# Side chains at a minibinder's interface with HypB

The target is the hydrogenase accessory protein HypB from Bacillota.

Target sequence: MEIKVLHQIMDWNEDVSQEVRETLAGHKICMVNVMGSPGAGKTSMITALIGALKDRFRIGVIEGDIAGKIDAERIADLGIPTVQLNTDGACHIEAMSIRAILPELPLDSLDLIFVENIGNLVCPAEFRIGESLRITLLSIPEGDDKVEKYPLMFTDTDCLVLNKYDMLPYFDFDAERVVANYHTVNPGAPFFHVNSRDGEGVGELAEFIAGKISAAFGEDAALTGDATAAGETAPAEEAAPADDRS

Starting binder sequence: SLRRLLVEQRAEVIAEFLARHPEPLAKYGEDAPRATPSARVEGDEASIELRDADGRVVFRLMVEPLR

Computed backbone of the complex, before any changes:
């Protein structure tokens, strides 16, 4: 028996992920990877975010095949450029699949792409797909033990969204413990509460996304008030480096 | 432990990926893509065992935690 040690085996996906990021940067497109279980409410969240952002940004959608044709048709009915990505039974989307499908979108006419990832709390975390942002959804009905059980989905996400938050009175859910566990694996990372019935909290999440777009491709203060938070700190803008640190 | 959970979940995901996409294994030898991957956890370390048709472990790939 011959045993070999490997330190990293995912270089293949990461190289393609970098190509995707470069393509999107060339078109000034922010891509948001929306992750979470089948019960997290990814489709309704994307629909709500489109409603909040479509007057400011030209939006496209990539729907993972597990969501089914009904979800893709509902978003397409909003007049949003939408493509369906078939993972052929995989529990995640790979960067190669994103690279292959991007030409089906009108990239010169888009500012923002939402990816609805496959409903799963483990697999999607391992695969960077060239996204600018990761959003991990966790709904109240799913229970408050998911960060403890599936930490991989929370360690490298840009924010946590506690979805269907208006259901909190009906479930034994310790929201403070969830946030504490989340910050243990992802210190200082943002989180949001979103109500499923009235959409309260969607506006704040939308402004978070808008701020990231402004920081990447435009003057932050022109697009959102919070995008000028003291990133550079000095008004004199001493060394706004060309090196992308964000 | 958190470290154990992270490496365990990584090993499981990567083993499933390699079962579907063995091409990256070719860099470890021409027989590696033909082997069957499975995750193994020992203490705070995880590995992916590659087994031949006889069930023998012919390669072992060590999984590192996220940073």
């Amino acid at each position: 028996m011959e045993i070999k040690v490997l330190h990293q085996i995912m270089d293949w996906n990461e190289d393609v992920s970098q190509e995707v990021r470069e393509t999107l940067a060339g078109h000034k497109i922010c891509m948001v990877n929306v992750m979470g279980s089948p019960g997290a409410g990814k489709t309704s969240m994307i629909t709500a975010l489109i409603g909040a952002l479509k007057d400011r940004f030209r939006i496209g959608v990539i729907e993972g095949d597990i969501a089914g044709k009904i979800d893709a048709e509902r978003i397409a009915d909003l007049g949003i450029p939408t493509v369906q990505l078939n993972t052929d039974g995989a529990c995640h989307i790979e960067a190669m699949s994103i690279r292959a499908i991007l030409p089906e979108l009108p990239l010169d006419s888009l500012d923002l792409i939402f990816v609805e990832n496959i409903g799963n709390l483990v697999c999607p975390a391992e695969f960077r797909i060239g996204e600018s942002l990761r959003i991990t959804l966790l709904s109240i009905p799913e229970g408050d033990d998911k960060v403890e059980k599936y930490p991989l989905m929370f360690t490298d996400t840009d924010c946590l969204v506690l979805n269907k938050y208006d259901m909190l009175p009906y479930f034994d859910f310790d929201a403070e413990r969830v946030v504490a566990n989340y910050h243990t694996v992802n210190p200082g990372a943002p989180f949001f509460h979103v109500n499923s019935r009235d959409g309260e909290g969607v506006g704040e999440l939308a402004e978070f996304i808008a701020g990231k777009i402004s920081a990447a491709f435009g003057e932050d203060a022109a697009l959102t008030g919070d995008a000028t938070a003291a990133g550079e700190t000095a008004p004199a803008e001493e060394a706004a480096p060309a090196d992308d640190r964000s | 432990s958190l470290r154990r959970l992270l490496v365990e979940q990584r090993a499981e995901v990567i083993a499933e990926f390699l079962a579907r996409h063995p091409e990256p294994l070719a860099k470890y030898g021409e027989d590696a893509p033909r082997a069957t991957p499975s995750a193994r956890v020992e203490g705070d370390e995880a590995s992916i065992e590659l087994r031949d048709a006889d069930g023998r472990v012919v390669f072992r790939l060590m999984v590192e935690p996220l940073r």

All structures and binding outcomes here are computed predictions, not laboratory measurements.

## 1. V57→Y

Binder residue V57 sits in a loop and touches the target's M1. The binder bearing V57→Y is predicted to stick about as well as the starting design, which remains the parent sequence. Tyrosine still touches M1, and new contacts elsewhere, from binder L18 to target I9 and binder K27 to target Q8, bring no clear benefit.

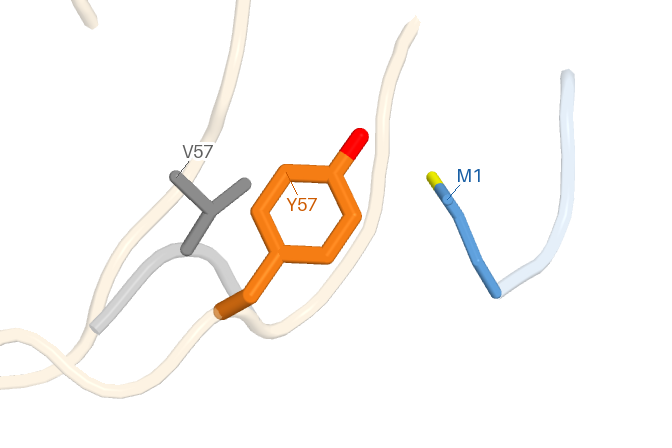
V57→Y beside target M1, with the old side chain gray, the new one orange and target residues blue. In every panel, a dashed line is a polar contact in that particular model; some don't hold up in repeat predictions, and the text doesn't count them.

## 2. I14→N and L66→I

In the binder's first helix, I14 rests against target M10 and E126, while the binder's loop residue L66 meets target L152. In the prediction, this mutant looks like a worse binder than the parent sequence. It cannot be placed reliably on the target. Polar asparagine may spoil a hydrophobic contact, but either change could be responsible.

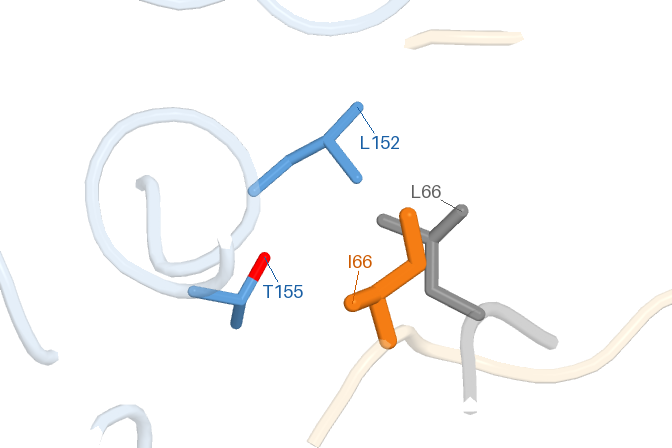
L66→I overlaid on the parent's pose, with target L152 and T155.

## 3. R20→W

Late in the binder's first helix, R20 touches A90 in a target loop. Compared with the parent sequence, the R20→W mutant has weaker computed binding. Its position on the target is uncertain, perhaps because a rigid indole fits poorly where flexible arginine could bend aside.

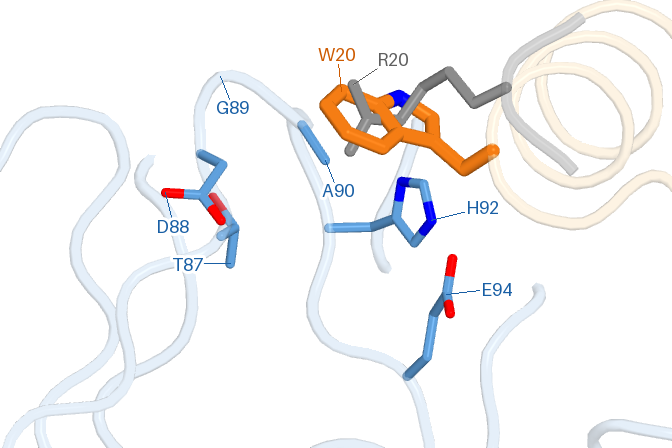
R20→W with target T87 through A90, H92 and E94.

## 4. R20→S

The same binder arginine, next to target A90, now becomes a small, polar serine. With R20→S, predicted binding is essentially unaffected, and the parent keeps arginine. Serine makes no lasting contact. Binder H21 loses its hydrogen bond to target E94, while binder L25 reaches target I9. Arginine seems dispensable here, which suggests that tryptophan's problem is bulk.

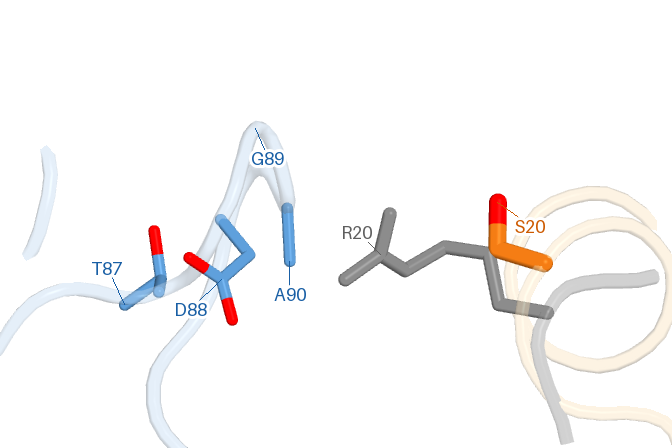
R20→S with target T87, D88, G89 and A90.

## 5. R10→A and L66→F

R10, in the binder's first helix, forms a salt bridge with target E126. Both it and binder L66 touch target L152. For this pair of changes, the prediction is weakened binding relative to the parent sequence. No dependable bound arrangement emerges. Losing the charge pair is a plausible cause, although the larger residue at 66 may contribute.

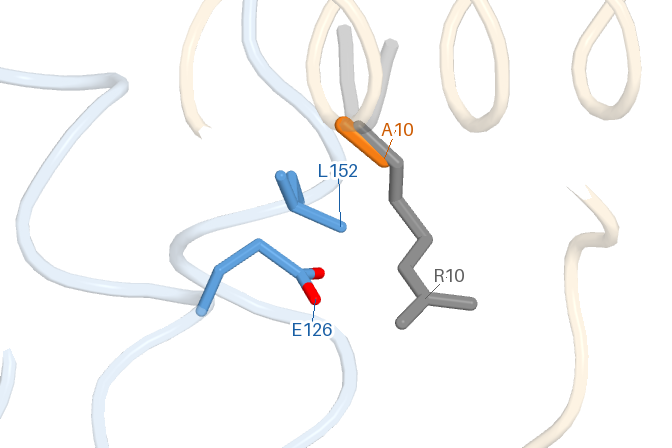
R10→A with target E126 and L152.

## 6. K27→P and R60→E

The binder's loop residue K27 only grazes target Q8, and R60, in its third strand, brushes target I3 and K4. When both changes are introduced into the parent sequence, predicted binding is greatly improved, and both are carried forward.

P27 makes no persistent contact. E60 lies against target M1 and forms backbone-to-backbone hydrogen bonds with target E2 and K4, while binder R67 gains contact with target E126. Removing positive charge near target K4 may let the two backbones pair, and proline may stiffen its loop. Neither change is tested alone, so the credit cannot be divided.

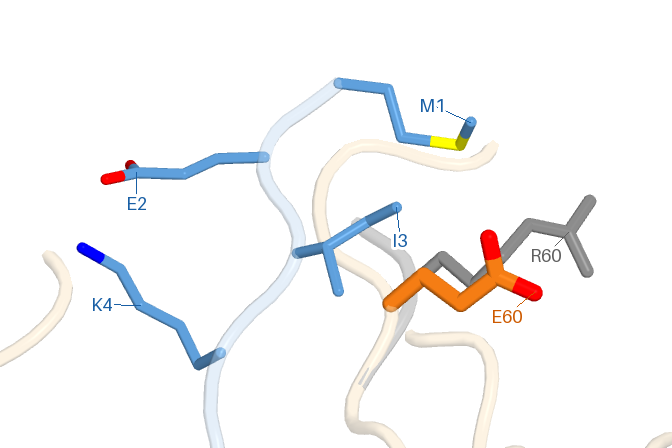
R60→E with target M1, E2, I3 and K4.

## 7. Q9→T

Q9, in the binder's first helix, touches target V122 and hydrogen-bonds to the backbone of target K149. The binder bearing Q9→T is predicted to stick far worse than the parent sequence. Its placement becomes unreliable. Threonine is probably too short to reach that backbone, and its β-branched side chain is less suited to a helix.

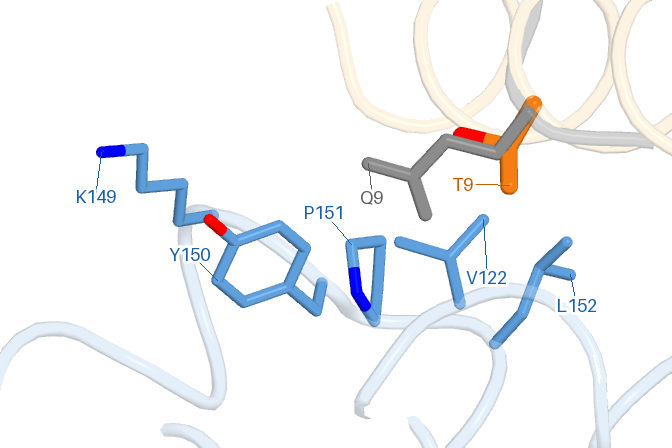
Q9→T with target V122 and K149 through L152.

## 8. L61→F

L61, in the binder's third strand, contacts target K4, L6 and I9. As modelled, the L61→F mutant looks like neither a better nor a worse binder than the parent sequence, so leucine stays. The ring touches only target I9, suggesting that its extra hydrophobic surface goes unused in this parent.

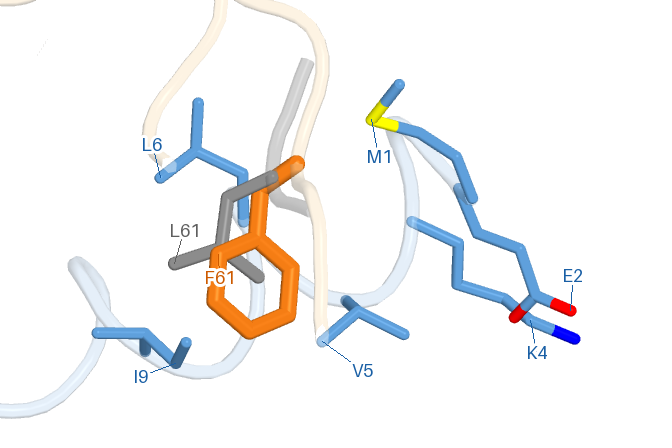
L61→F with target residues including K4, V5, L6 and I9.

## 9. R10→K and E60→Q

Binder R10 pairs with target E126 and leans on L152, while binder E60 touches target M1 and bonds to the backbone of E2 and K4. Set against the parent sequence, this mutant's computed binding is far worse. It has no trustworthy bound structure. Lysine keeps the charge but lacks arginine's reach and broad hydrogen-bonding group, and glutamine removes a negative charge near target K4. Either could matter, conservative though both seem.

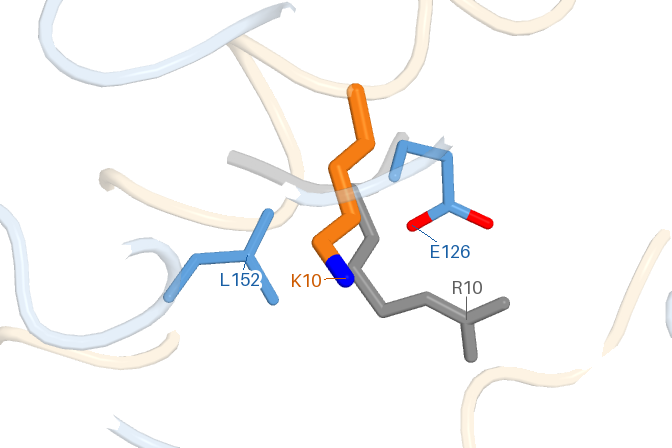
R10→K overlaid on the parent's pose, with target E126 and L152.

## 10. M62→I

M62, in the binder's third strand, touches target I3 and shares backbone hydrogen bonds with target K4 and L6. With M62→I, predicted binding suffers. Isoleucine keeps all these interactions, so the local contacts do not explain the result. Elsewhere, binder H21 loses target W12 and binder L66 loses target T155, possibly reflecting a small shift of the whole binder.

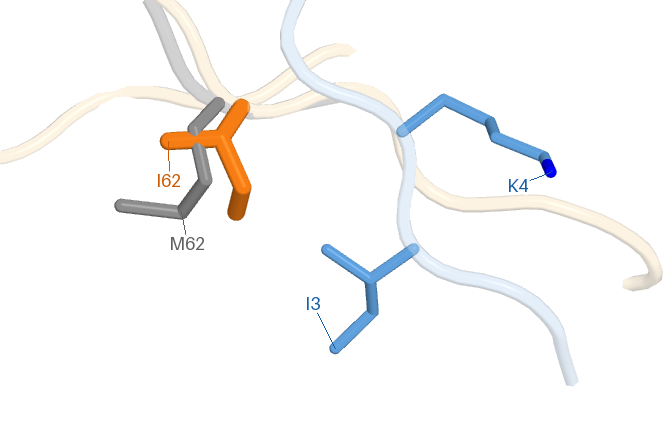
M62→I with target I3 and K4.

## 11. V13→A

V13, in the binder's first helix, sits among target V122, C123, E126 and F127. For V13→A, the prediction is improved binding relative to the parent sequence, and the change is kept.

Alanine touches only target E126. However, binder Q9 gains contacts with target Y150 and L152, including a hydrogen bond to the L152 backbone. Binder F17 loses contact with target E94, and binder R20 loses a hydrogen bond to target H92. A smaller, helix-favoring residue may let the helix settle more comfortably: having many neighbors need not mean fitting well.

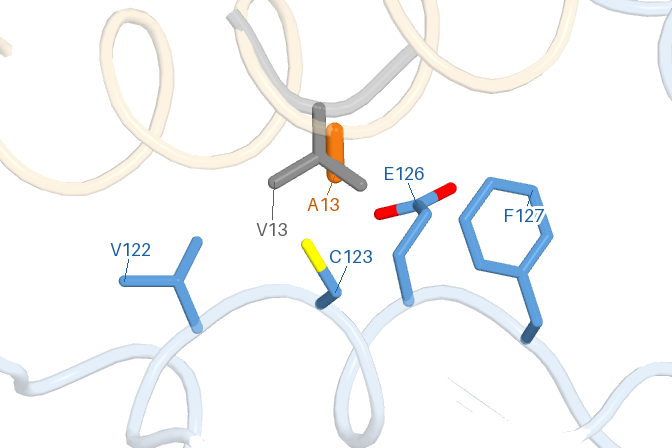
V13→A with target V122, C123, E126 and F127.

## 12. L61→F

In the parent carrying A13, binder L61 touches only target I9. When L61→F is introduced into this sequence, predicted binding is improved, and the mutant becomes the parent.

The ring now covers target V5, L6 and I9. Binder L18, E23 and E64 gain contacts with target I9, W12 and L6, respectively, while binder I14 loses target L6. The same change is neutral in mutant 8, whose parent differs only at position 13. Alanine there may seat the binder so that the ring can use this hydrophobic patch.

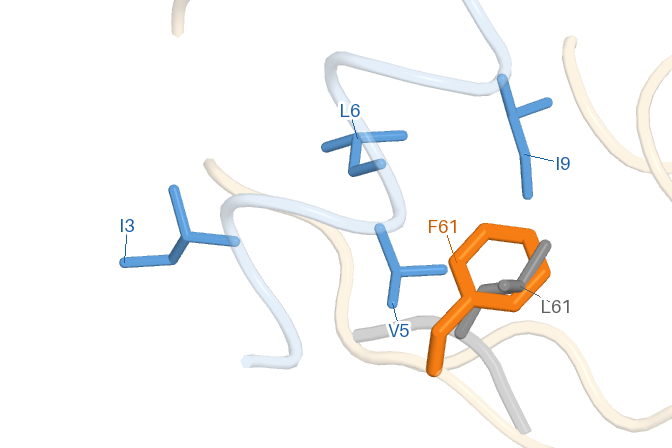
L61→F with target I3, V5, L6 and I9.

## 13. F17→L

F17, in the binder's first helix, nestles against target W12, N13 and F127. The binder bearing F17→L is expected to stick far worse than the parent sequence. The prediction finds no convincing way to dock it. Leucine is still hydrophobic, but probably cannot replace a flat ring among aromatic neighbors.

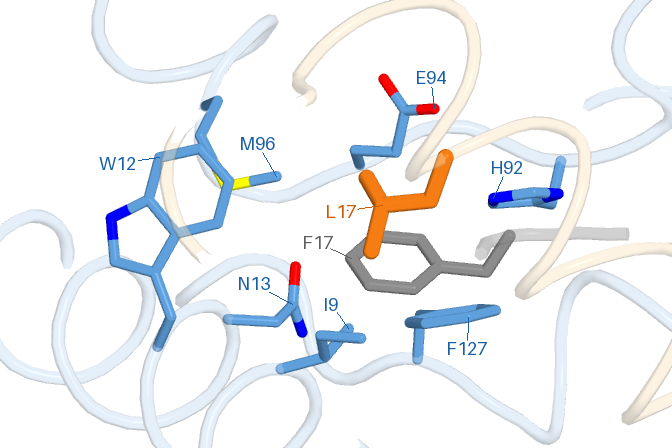
F17→L with target residues including W12, N13, E94 and F127.

## 14. R10→L and F17→W

Binder R10 supplies the salt bridge to target E126, and binder F17 meets target W12, N13 and F127. In the prediction, this mutant looks like a far worse binder than the parent sequence. Its contacts cannot be assigned with confidence. Leucine cannot form the salt bridge, and tryptophan may overfill the aromatic site, but their effects are not separated.

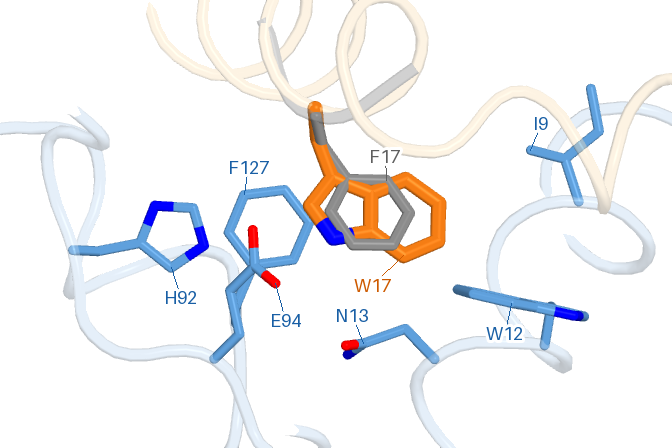
F17→W overlaid on the parent's pose, with target residues including W12, N13 and F127.

## 15. L6→D and R20→Y

In the binder's first helix, L6 lies against target P151 and L152, while R20 touches target A90 and now forms a salt bridge with target E94. Compared with the parent sequence, this mutant has far worse computed binding. Where it would sit is unclear. Aspartate would put a charge against a hydrophobic surface, and tyrosine would trade a salt bridge for aromatic bulk. Either or both may explain the loss.

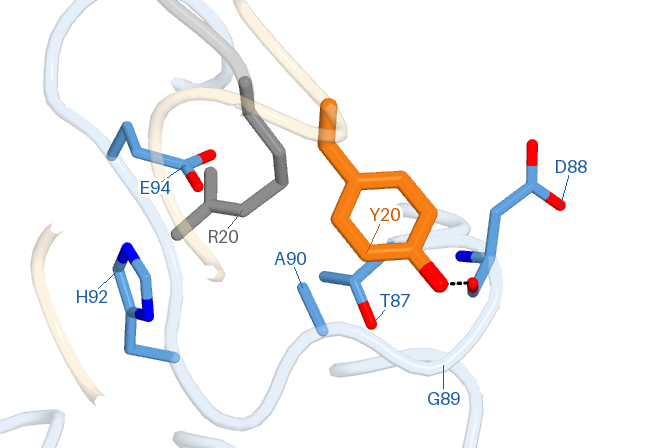
R20→Y with target T87 through A90, H92 and E94.

## The resulting design and what HypB asks of a binder

The best design is mutant 12, which carries V13→A, K27→P, R60→E and L61→F. It is predicted to bind far better than the start, with a confidently modelled interface.

Final binder sequence: SLRRLLVEQRAEAIAEFLARHPEPLAPYGEDAPRATPSARVEGDEASIELRDADGRVVFEFMVEPLR

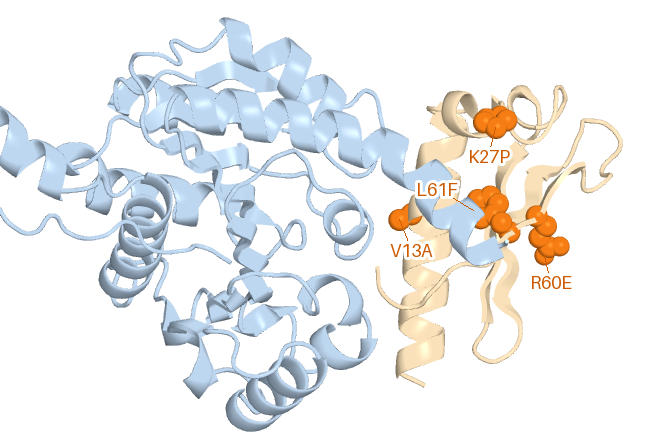
The final complex, with the target pale blue, the binder pale orange and side chains that differ from the start as orange spheres.

Along the binder's first helix, the predictions favor glutamine at 9 to reach the target backbone, a small alanine at 13, and phenylalanine at 17 against target W12 and F127. They also support keeping hydrophobic L6 and I14, and arginine at 10 opposite target E126, although these positions are tested only in double mutants.

Along the binder's third strand, they favor methionine over isoleucine at 62 and, with A13 present, phenylalanine at 61 against target V5, L6 and I9. Glutamate at 60 and the loop proline at 27 are favored as a pair. Position 57 tolerates tyrosine, and position 20 tolerates serine in the starting design.

The predictions argue against threonine at 9, leucine at 17 and tryptophan at 20. Less directly, they also discourage replacing R10 or putting polar or charged side chains at binder positions 6 and 14.